# Variants of a helical minibinder against a galactitol transporter subunit

The starting design is a helical minibinder of 88 residues, and the prediction finds no reliable way to seat it on its target, subunit IIB of the PTS galactitol transporter from Lactobacillus. All structures and outcomes here are computed, so experiments might show different effects on binding.

Target sequence: MKKKLLYVCCGTGIATSTILNKKVTDIVSDLKIPFEIVQCTVADIPAKVASRRPDLIVSSTMISADIGDVPVVLGQSLLTGIGKEKTVAKIKEILEG

Starting design: SRETRRAIRIAKRITRKLGTIEAVIEFARRLAEKGDELMELGLALAAFAQEYLRGMLSDGLARMYGRRMGEIIRRNEREFEEVYALIQ

Predicted starting complex, target first:
Amino acid sequence: MKKKLLYVCCGTGIATSTILNKKVTDIVSDLKIPFEIVQCTVADIPAKVASRRPDLIVSSTMISADIGDVPVVLGQSLLTGIGKEKTVAKIKEILEG
Amino acid sequence: SRETRRAIRIAKRITRKLGTIEAVIEFARRLAEKGDELMELGLALAAFAQEYLRGMLSDGLARMYGRRMGEIIRRNEREFEEVYALIQ
């Protein structure tokens, strides 16, 4: 199995980033695939994508920078619980596809 | 644009009136009951409100949220107004 690389990012809120990281980790652990999650800020994303292109970014805020075709999932549904099943399904689809 | 600025004003007004992120999330739940686009609006509003209440909402970020929220409100104005009326 190919190891999956994910970035989890938030604007400036460290507590939000930690919460989002835990929720994404739990979701991806259910897939029983090898993975690595890197926490970063939105500001770091262009440089990090250029260095190591991830399979998915999960972000608490919109990303305005041009990052090409990297899939981005907005994580507010995971933080609020509103519509989270659709977001979980989307994350799994991207990682299994 | 005028649509974007209107959406920002509306989002700030809702956030100030409700006062807490928990109340904004409840309003977002009411929006989500109307369909997928209004669910997206509610999620955008919750994210906007979180940054606004923390004093971390930059003008650029506000415009990004405002553009998307404004598009959704324009396409769903009747349904949005029905939910907005509940917090008058």
């Amino acid at each position: 199995m190919k190891k999956k690389l994910l970035y989890v990012c938030c604007g400036t809120g460290i507590a939000t980033s930690t919460i989002l990281n835990k929720k994404v980790t739990d979701i991806v652990s259910d897939l029983k695939i090898p993975f690595e999650i890197v926490q970063c800020t939105v500001a770091d994303i262009p440089a990090k994508v250029a260095s190591r292109r991830p399979d998915l970014i999960v972000s608490s805020t919109m990303i305005s920078a041009d990052i090409g075709d990297v899939p981005v999932v907005l994580g507010q549904s995971l933080l609020t619980g509103i519509g989270k099943e659709k977001t979980v399904a989307k994350i799994k689809e991207i990682l299994e596809g | 644009s005028r649509e974007t600025r209107r959406a920002i004003r509306i989002a700030k007004r809702i956030t100030r009136k409700l006062g807490t992120i928990e109340a904004v999330i409840e309003f977002a739940r009411r929006l989500a009951e109307k369909g997928d686009e209004l669910m997206e609006l509610g999620l955008a509003l919750a994210a906007f409100a979180q940054e606004y209440l923390r004093g971390m909402l930059s003008d650029g970020l506000a415009r990004m949220y405002g553009r998307r929220m404004g598009e959704i409100i324009r396409r769903n104005e009747r349904e949005f107004e029905e939910v907005y009326a509940l917090i008058q």

Each mutant is made from, and compared with, the best design up to that point, called the reference. The starting design is the first reference. All changes and helix numbers refer to the binder.

(1) L43R, in helix 3, scores below the starting design. The change replaces a hydrophobic side chain with a long, positively charged one. Neither version of the binder can be placed on the target with confidence, so there are no dependable contacts to explain the difference. Leucine is kept.

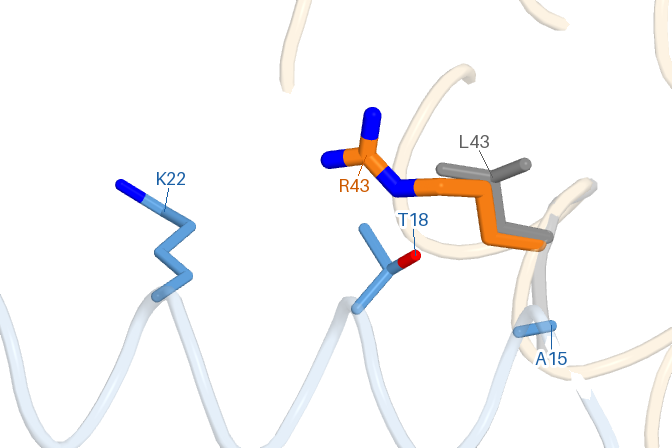
L43R near target A15, T18 and K22, with the old binder laid onto the new pose; in the close-ups the old side chain is gray, the new one orange and target residues blue. Dashes in these pictures mark polar contacts in a single prediction; some don't hold up in repeat predictions, and the text doesn't count them.

(2) A46I, also in helix 3, scores far above the starting design. The binder now takes up a defined position, in which I46 packs against Q76 on a target helix. The larger, branched side chain probably supplies a nonpolar surface that the methyl group of alanine cannot. This mutant becomes the reference.

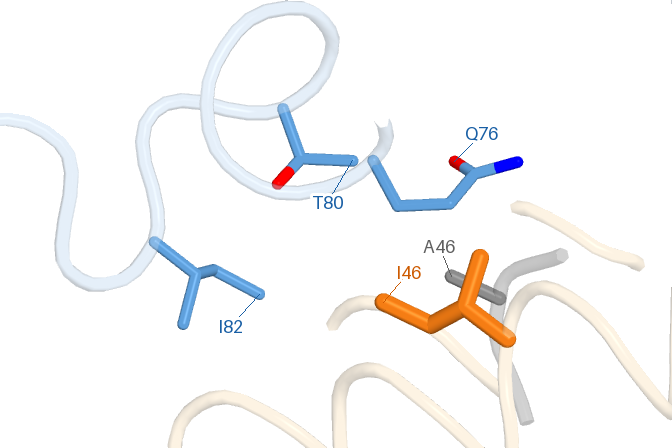
A46I with target residues Q76, T80 and I82.

(3) With M39E in helix 3, the binder scores far below the reference. M39 lies against target G83, in a loop, whereas the glutamate mutant has no settled placement. Glycine leaves the backbone open to close packing, and a flexible, nonpolar methionine likely covers it at less cost than a carboxylate that needs to stay hydrated. M39 remains.

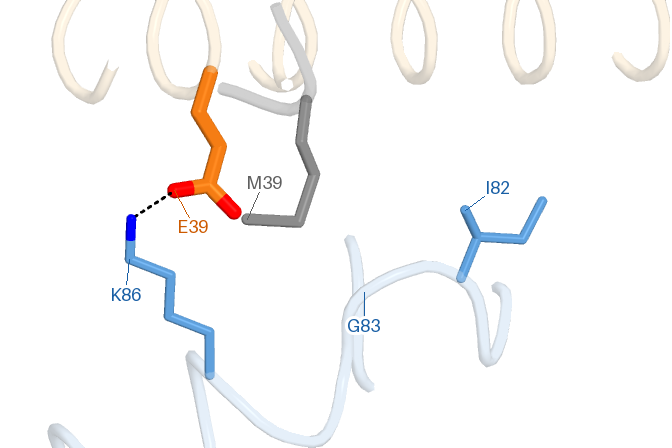
M39E beside target I82, G83 and K86.

(4) I25K, a change in helix 2, scores far below the reference. Lysine rests on target T80 just as isoleucine does, and binder M39 even gains a contact with target I82, so the contacts do not account for the drop. One possibility is that the charge is poorly tolerated in a partly buried position. The change is not kept.

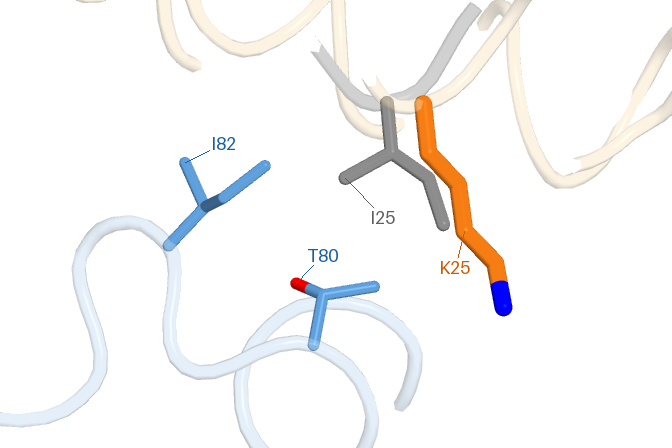
I25K and target residues T80 and I82.

(5) The I46E mutant scores far below the reference. In place of the packing between this helix 3 isoleucine and target Q76, the prediction again gives no reliable arrangement of the two proteins. Because glutamate, like alanine, leaves the binder unplaced, the benefit of isoleucine seems to involve nonpolar character as well as size. I46 stays.

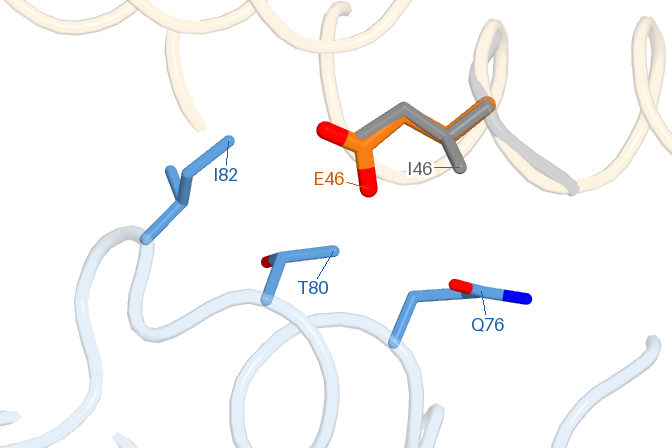
I46E, with the mutant laid onto the earlier design's pose, near target Q76, T80 and I82.

(6) Y65M, in helix 4, scores below the reference. Y65 engages a target loop, hydrogen bonding to T61 and to the backbone of M62 while also packing against M62. Methionine only grazes these residues, and binder L61 loses its own contact with target M62. The loss plausibly reflects a side chain with neither the hydroxyl nor the flat ring of tyrosine. The reference is unchanged.

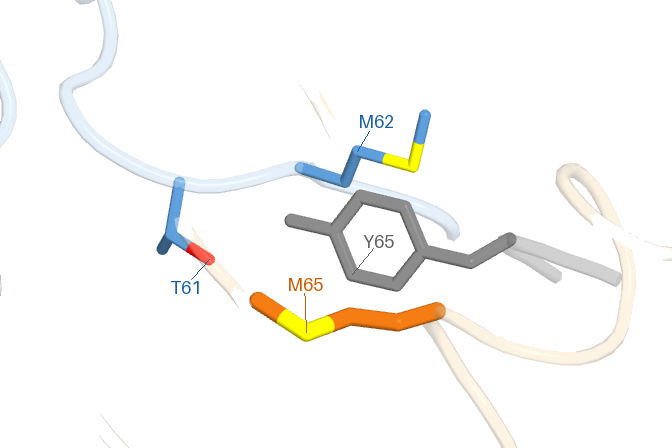
Y65M with target T61 and M62.

(7) R29Q, in helix 2, gives a design that scores far below the reference. R29 donates a hydrogen bond to the backbone of target T80 and lies along target I82; with glutamine, the position of the whole binder becomes uncertain. Glutamine can also donate hydrogen bonds, but it is shorter and uncharged, and may not reach the same carbonyl. Arginine is retained.

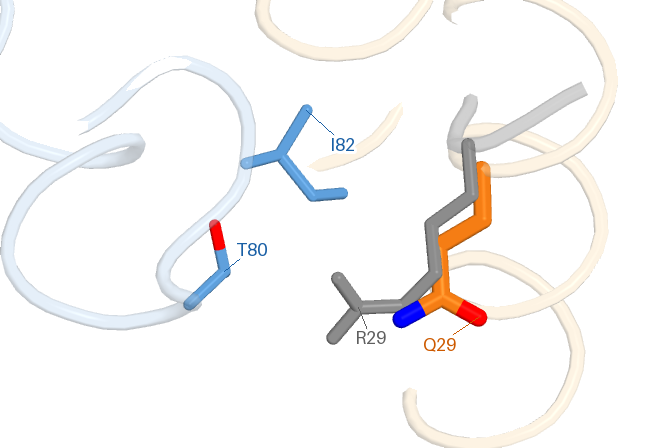
R29Q next to target T80 and I82.

(8) L61Q, in helix 4, scores below the reference. The leucine packs against target M62, while the glutamine gives up that contact and only brushes target T61. A methionine side chain is a natural partner for leucine, and a polar amide of similar size appears to be a poor substitute. L61 is kept.

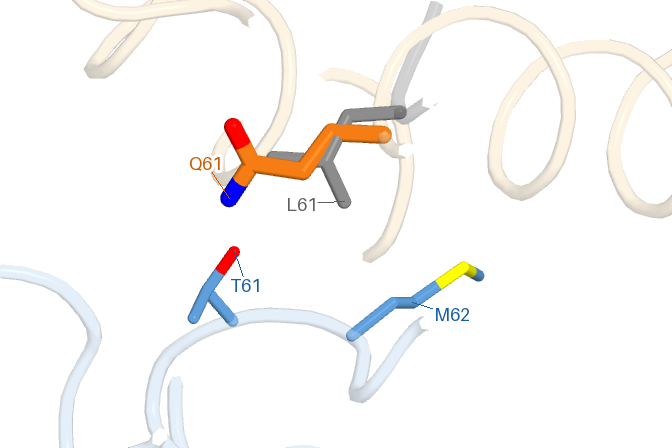
L61Q beside target T61 and M62.

(9) With G60K in helix 4, the binder scores above the reference. Glycine makes no persistent contact with the target, but lysine reaches target S64, packing against it and hydrogen bonding to its backbone. Binder A47 also comes to rest on target L74. The added reach along the target loop probably helps, and lysine may also steady the helix, since it favors helical structure more than glycine does. The new reference is A46I/G60K.

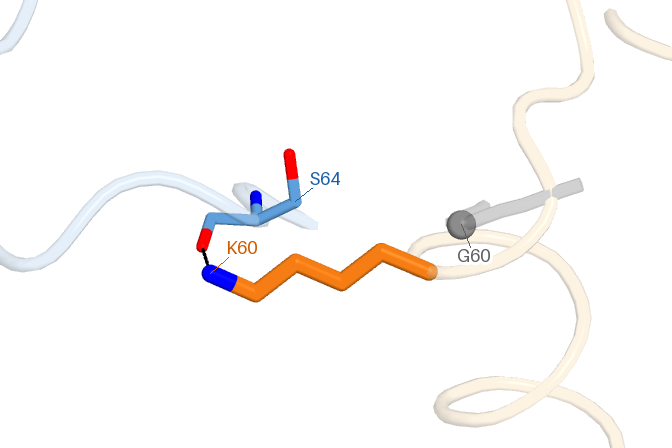
G60K and target residue S64.

(10) Y65F scores far below the new reference. Here the helix 4 tyrosine packs against target M62 and hydrogen bonds to its backbone. Phenylalanine preserves the packing but cannot form the bond, and in helix 3, A47 parts from target L74 and E51 from target T61. As the side chains differ only by a hydroxyl, that group appears to help position the binder as a whole. Tyrosine stays.

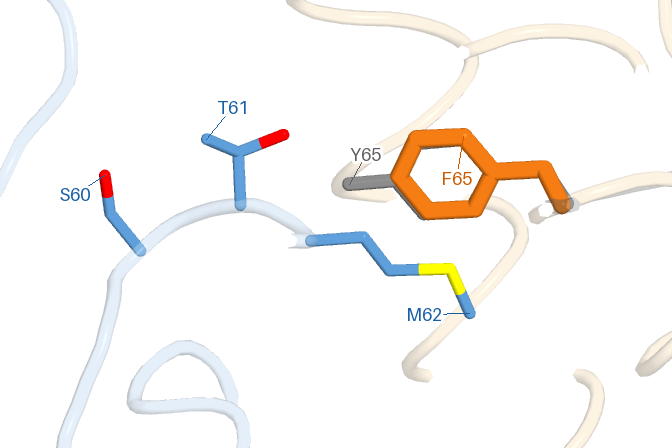
Y65F with target S60, T61 and M62.

(11) The helix 2 mutant A32V scores far below the reference. Alanine and valine alike make only glancing contact with target I82, and the differences appear in helix 3, where D36 loses its packing with target K86, L43 with target Q76, and A47 with target L74. The bulkier, β-branched valine may crowd the neighboring helix and shift it on the target. The change is dropped.

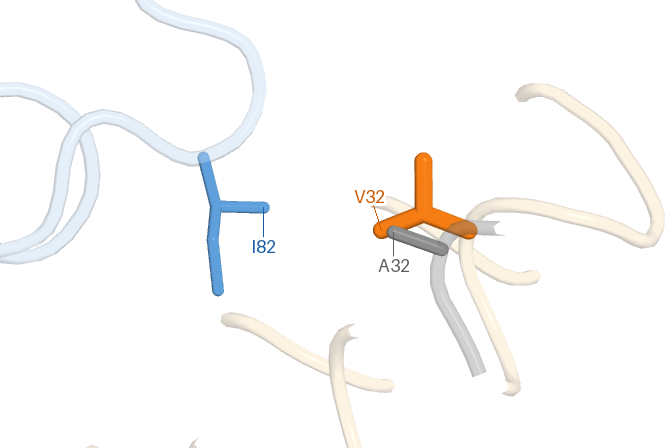
A32V near target I82.

(12) A44L, in helix 3, scores above the reference. Like alanine, leucine only skims target M62 and L74, so its direct contacts explain little, although binder M39 gains packing against target I82. Leucine may fill nonpolar space at the edge of the interface or adjust how helix 3 sits. The change is carried forward, making A44L/A46I/G60K the reference.

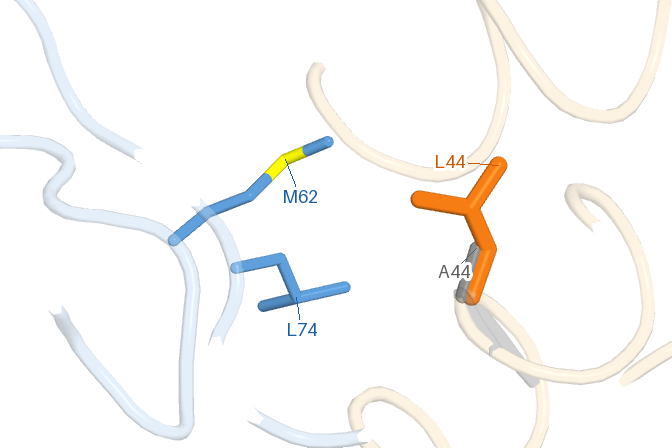
A44L with target residues M62 and L74.

(13) R29Q, made this time in the updated reference, scores below it. The binder keeps a defined position and the helix 2 glutamine still lies against target I82, but the hydrogen bond to the backbone of target T80 is gone. The penalty is milder than in mutant 7, perhaps because the rest of the interface now gives more support. Packing against target I82 does not seem sufficient at this position, and R29 remains.

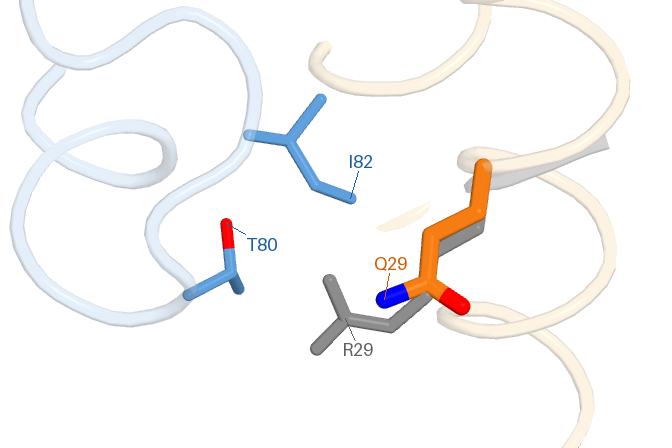
R29Q shown with target residues T80 and I82.

(14) With L61T in helix 4, the design scores below the reference. Where leucine packs against target M62, the shorter threonine makes only marginal contact with target M62 and S64. Binder Y65 also loses its hydrogen bond to target T61. Together with L61Q, this suggests that the position needs a nonpolar side chain long enough to meet the methionine. Leucine is retained.

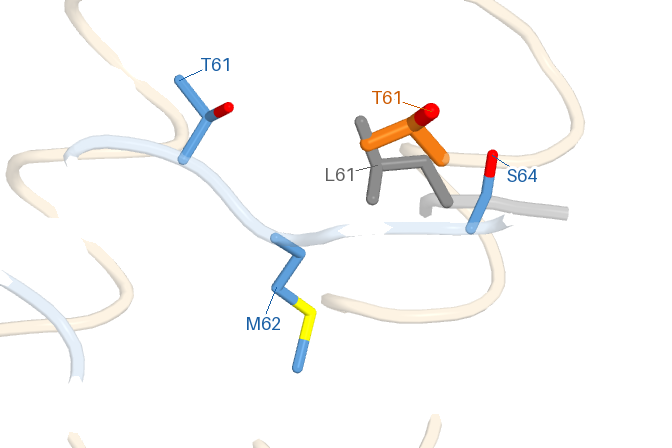
L61T beside target T61, M62 and S64.

(15) R29V scores far below the reference. The helix 2 arginine bonds to the backbone of target T80 and covers target I82, whereas the valine mutant cannot be placed reliably. Valine is short, has no side-chain donor and is less favorable in a helix. Taken with the glutamine mutants, the result points to a need for both the length and the polar tip of arginine. The reference stands.

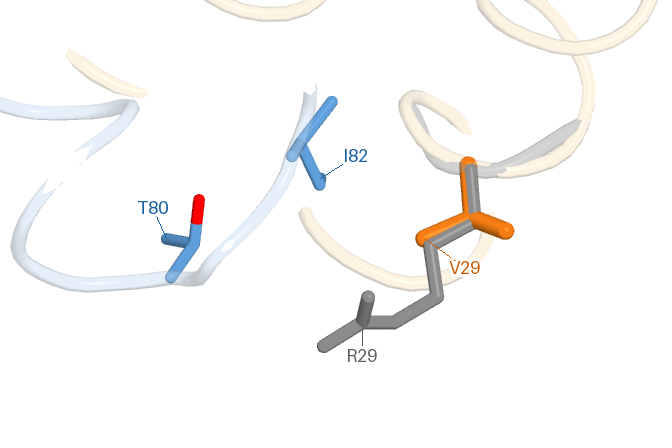
R29V, with the mutant laid onto the earlier design's pose, near target T80 and I82.

(16) L44Q, in helix 3, scores far below the reference. Glutamine stays at the fringe of target M62 and L74, as leucine does, so the contacts offer no explanation. Since leucine outranks both the smaller alanine and the polar glutamine, nonpolar bulk is the likely requirement, possibly for the binder's own packing. L44 is kept.

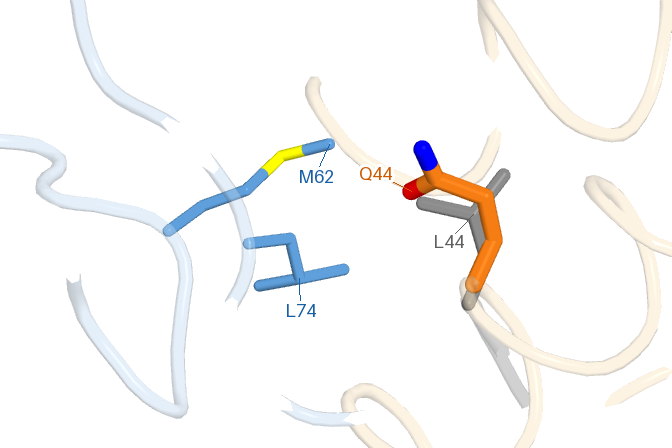
L44Q next to target M62 and L74.

(17) The I46M mutant scores far below the reference. Isoleucine at this helix 3 position packs against target Q76, but methionine meets target T80 and I82 instead. Binder L61 gains a contact with target S64, while along helix 3, M39 separates from target I82, L43 from target Q76, and A47 from target L74. Hydrophobicity alone therefore seems insufficient, and the compact, branched shape of isoleucine may be what seats the helix. I46 is retained.

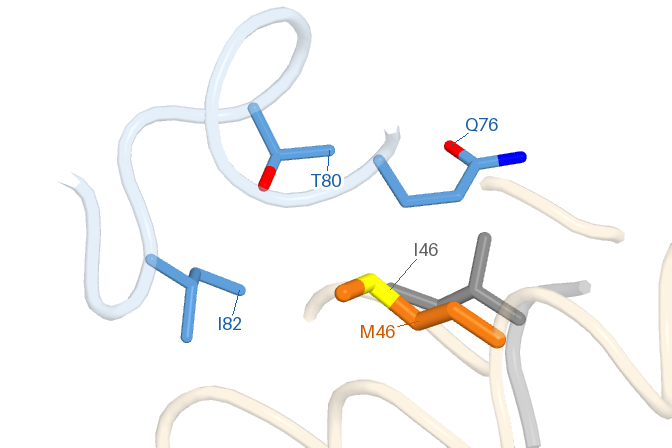
I46M with target Q76, T80 and I82.

(18) Y65F, repeated in the current reference, scores far below it. The helix 4 ring still lies against target M62, but the hydrogen bonds to target T61 and the M62 backbone disappear. Binder L44 packs more closely with target M62 and L74, while binder M39 and A47 lose contact with target I82 and L74, respectively. As in mutant 10, nonpolar packing apparently cannot make up for the hydroxyl. Y65 stays.

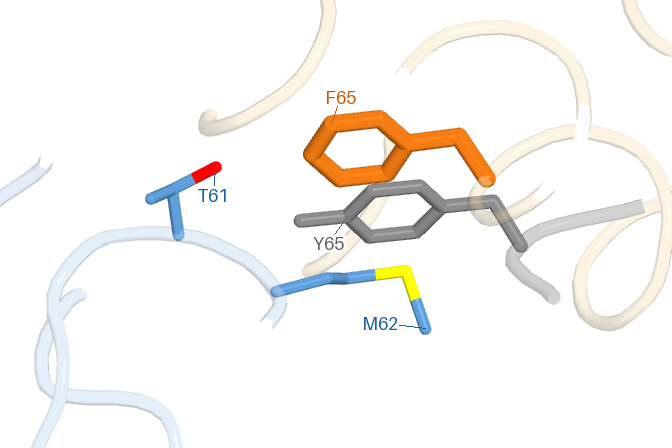
Y65F beside target T61 and M62.

(19) A47T, in helix 3, scores far below the reference. Alanine sits against L74 on a target strand, whereas threonine contacts target T61 instead. A likely reading is that the space beside target L74 suits a methyl group and does not accommodate a branched, polar side chain in the same way. The change is not adopted.

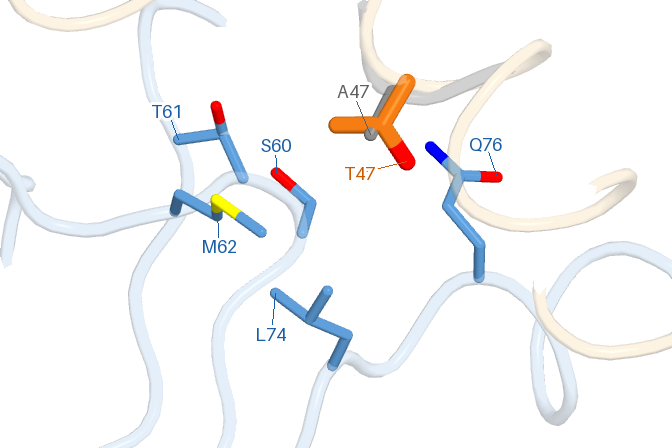
A47T among target S60, T61, M62, L74 and Q76.

The best design of the series is mutant 12, which carries A44L/A46I/G60K. It scores far above the starting design, and its interface is predicted with confidence.

Final design: SRETRRAIRIAKRITRKLGTIEAVIEFARRLAEKGDELMELGLLLIAFAQEYLRGMLSDKLARMYGRRMGEIIRRNEREFEEVYALIQ

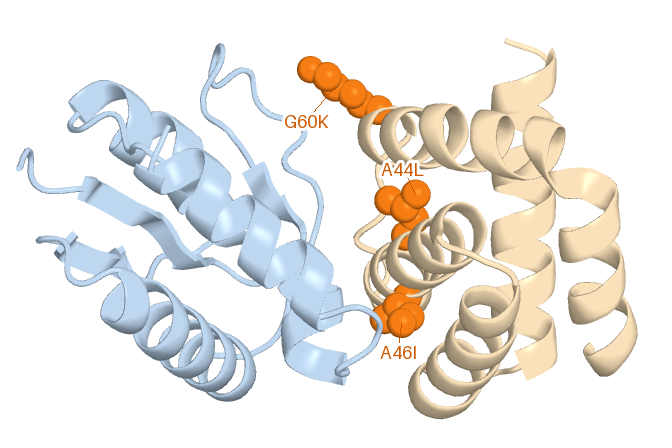
The whole final complex, with the target in pale blue, the binder in pale orange and the side chains of A44L/A46I/G60K as orange spheres.

Against this target, the predictions favor a binder with a closely fitted, largely nonpolar face on helix 3. Isoleucine at position 46, against target Q76, gives the largest improvement and is preferred to alanine, glutamate and methionine. Around it, M39 covers target I82, G83 and K86, L43 meets target Q76, S77 and I82, and the small A47 fits against target L74. Leucine is favored at position 44 despite little direct contact. The same helix also presents D36 in a salt bridge with target K86, Q50 in a hydrogen bond with target Q76, and E51 and R54 against target T61 and T12, although no mutant tests these residues.

On the flanking helices, the predictions favor side chains that combine packing with a hydrogen bond to the target's backbone: arginine at position 29 for target T80, lysine at 60 for target S64, and tyrosine at 65 for target M62, with a further bond to target T61. Nonpolar neighbors accompany them, I25 on target T80 and L61 on target M62, along with the untested binder M64 across target M62, I63 and S64.

The changes to avoid, as far as predicted binding goes, are those that put a charged or polar side chain at binder position 25, 39, 43, 44, 46 or 61, shorten R29, remove the hydroxyl of Y65, or replace A32 or A47 with a β-branched residue. Added nonpolar bulk is favored only where its size and shape suit the site.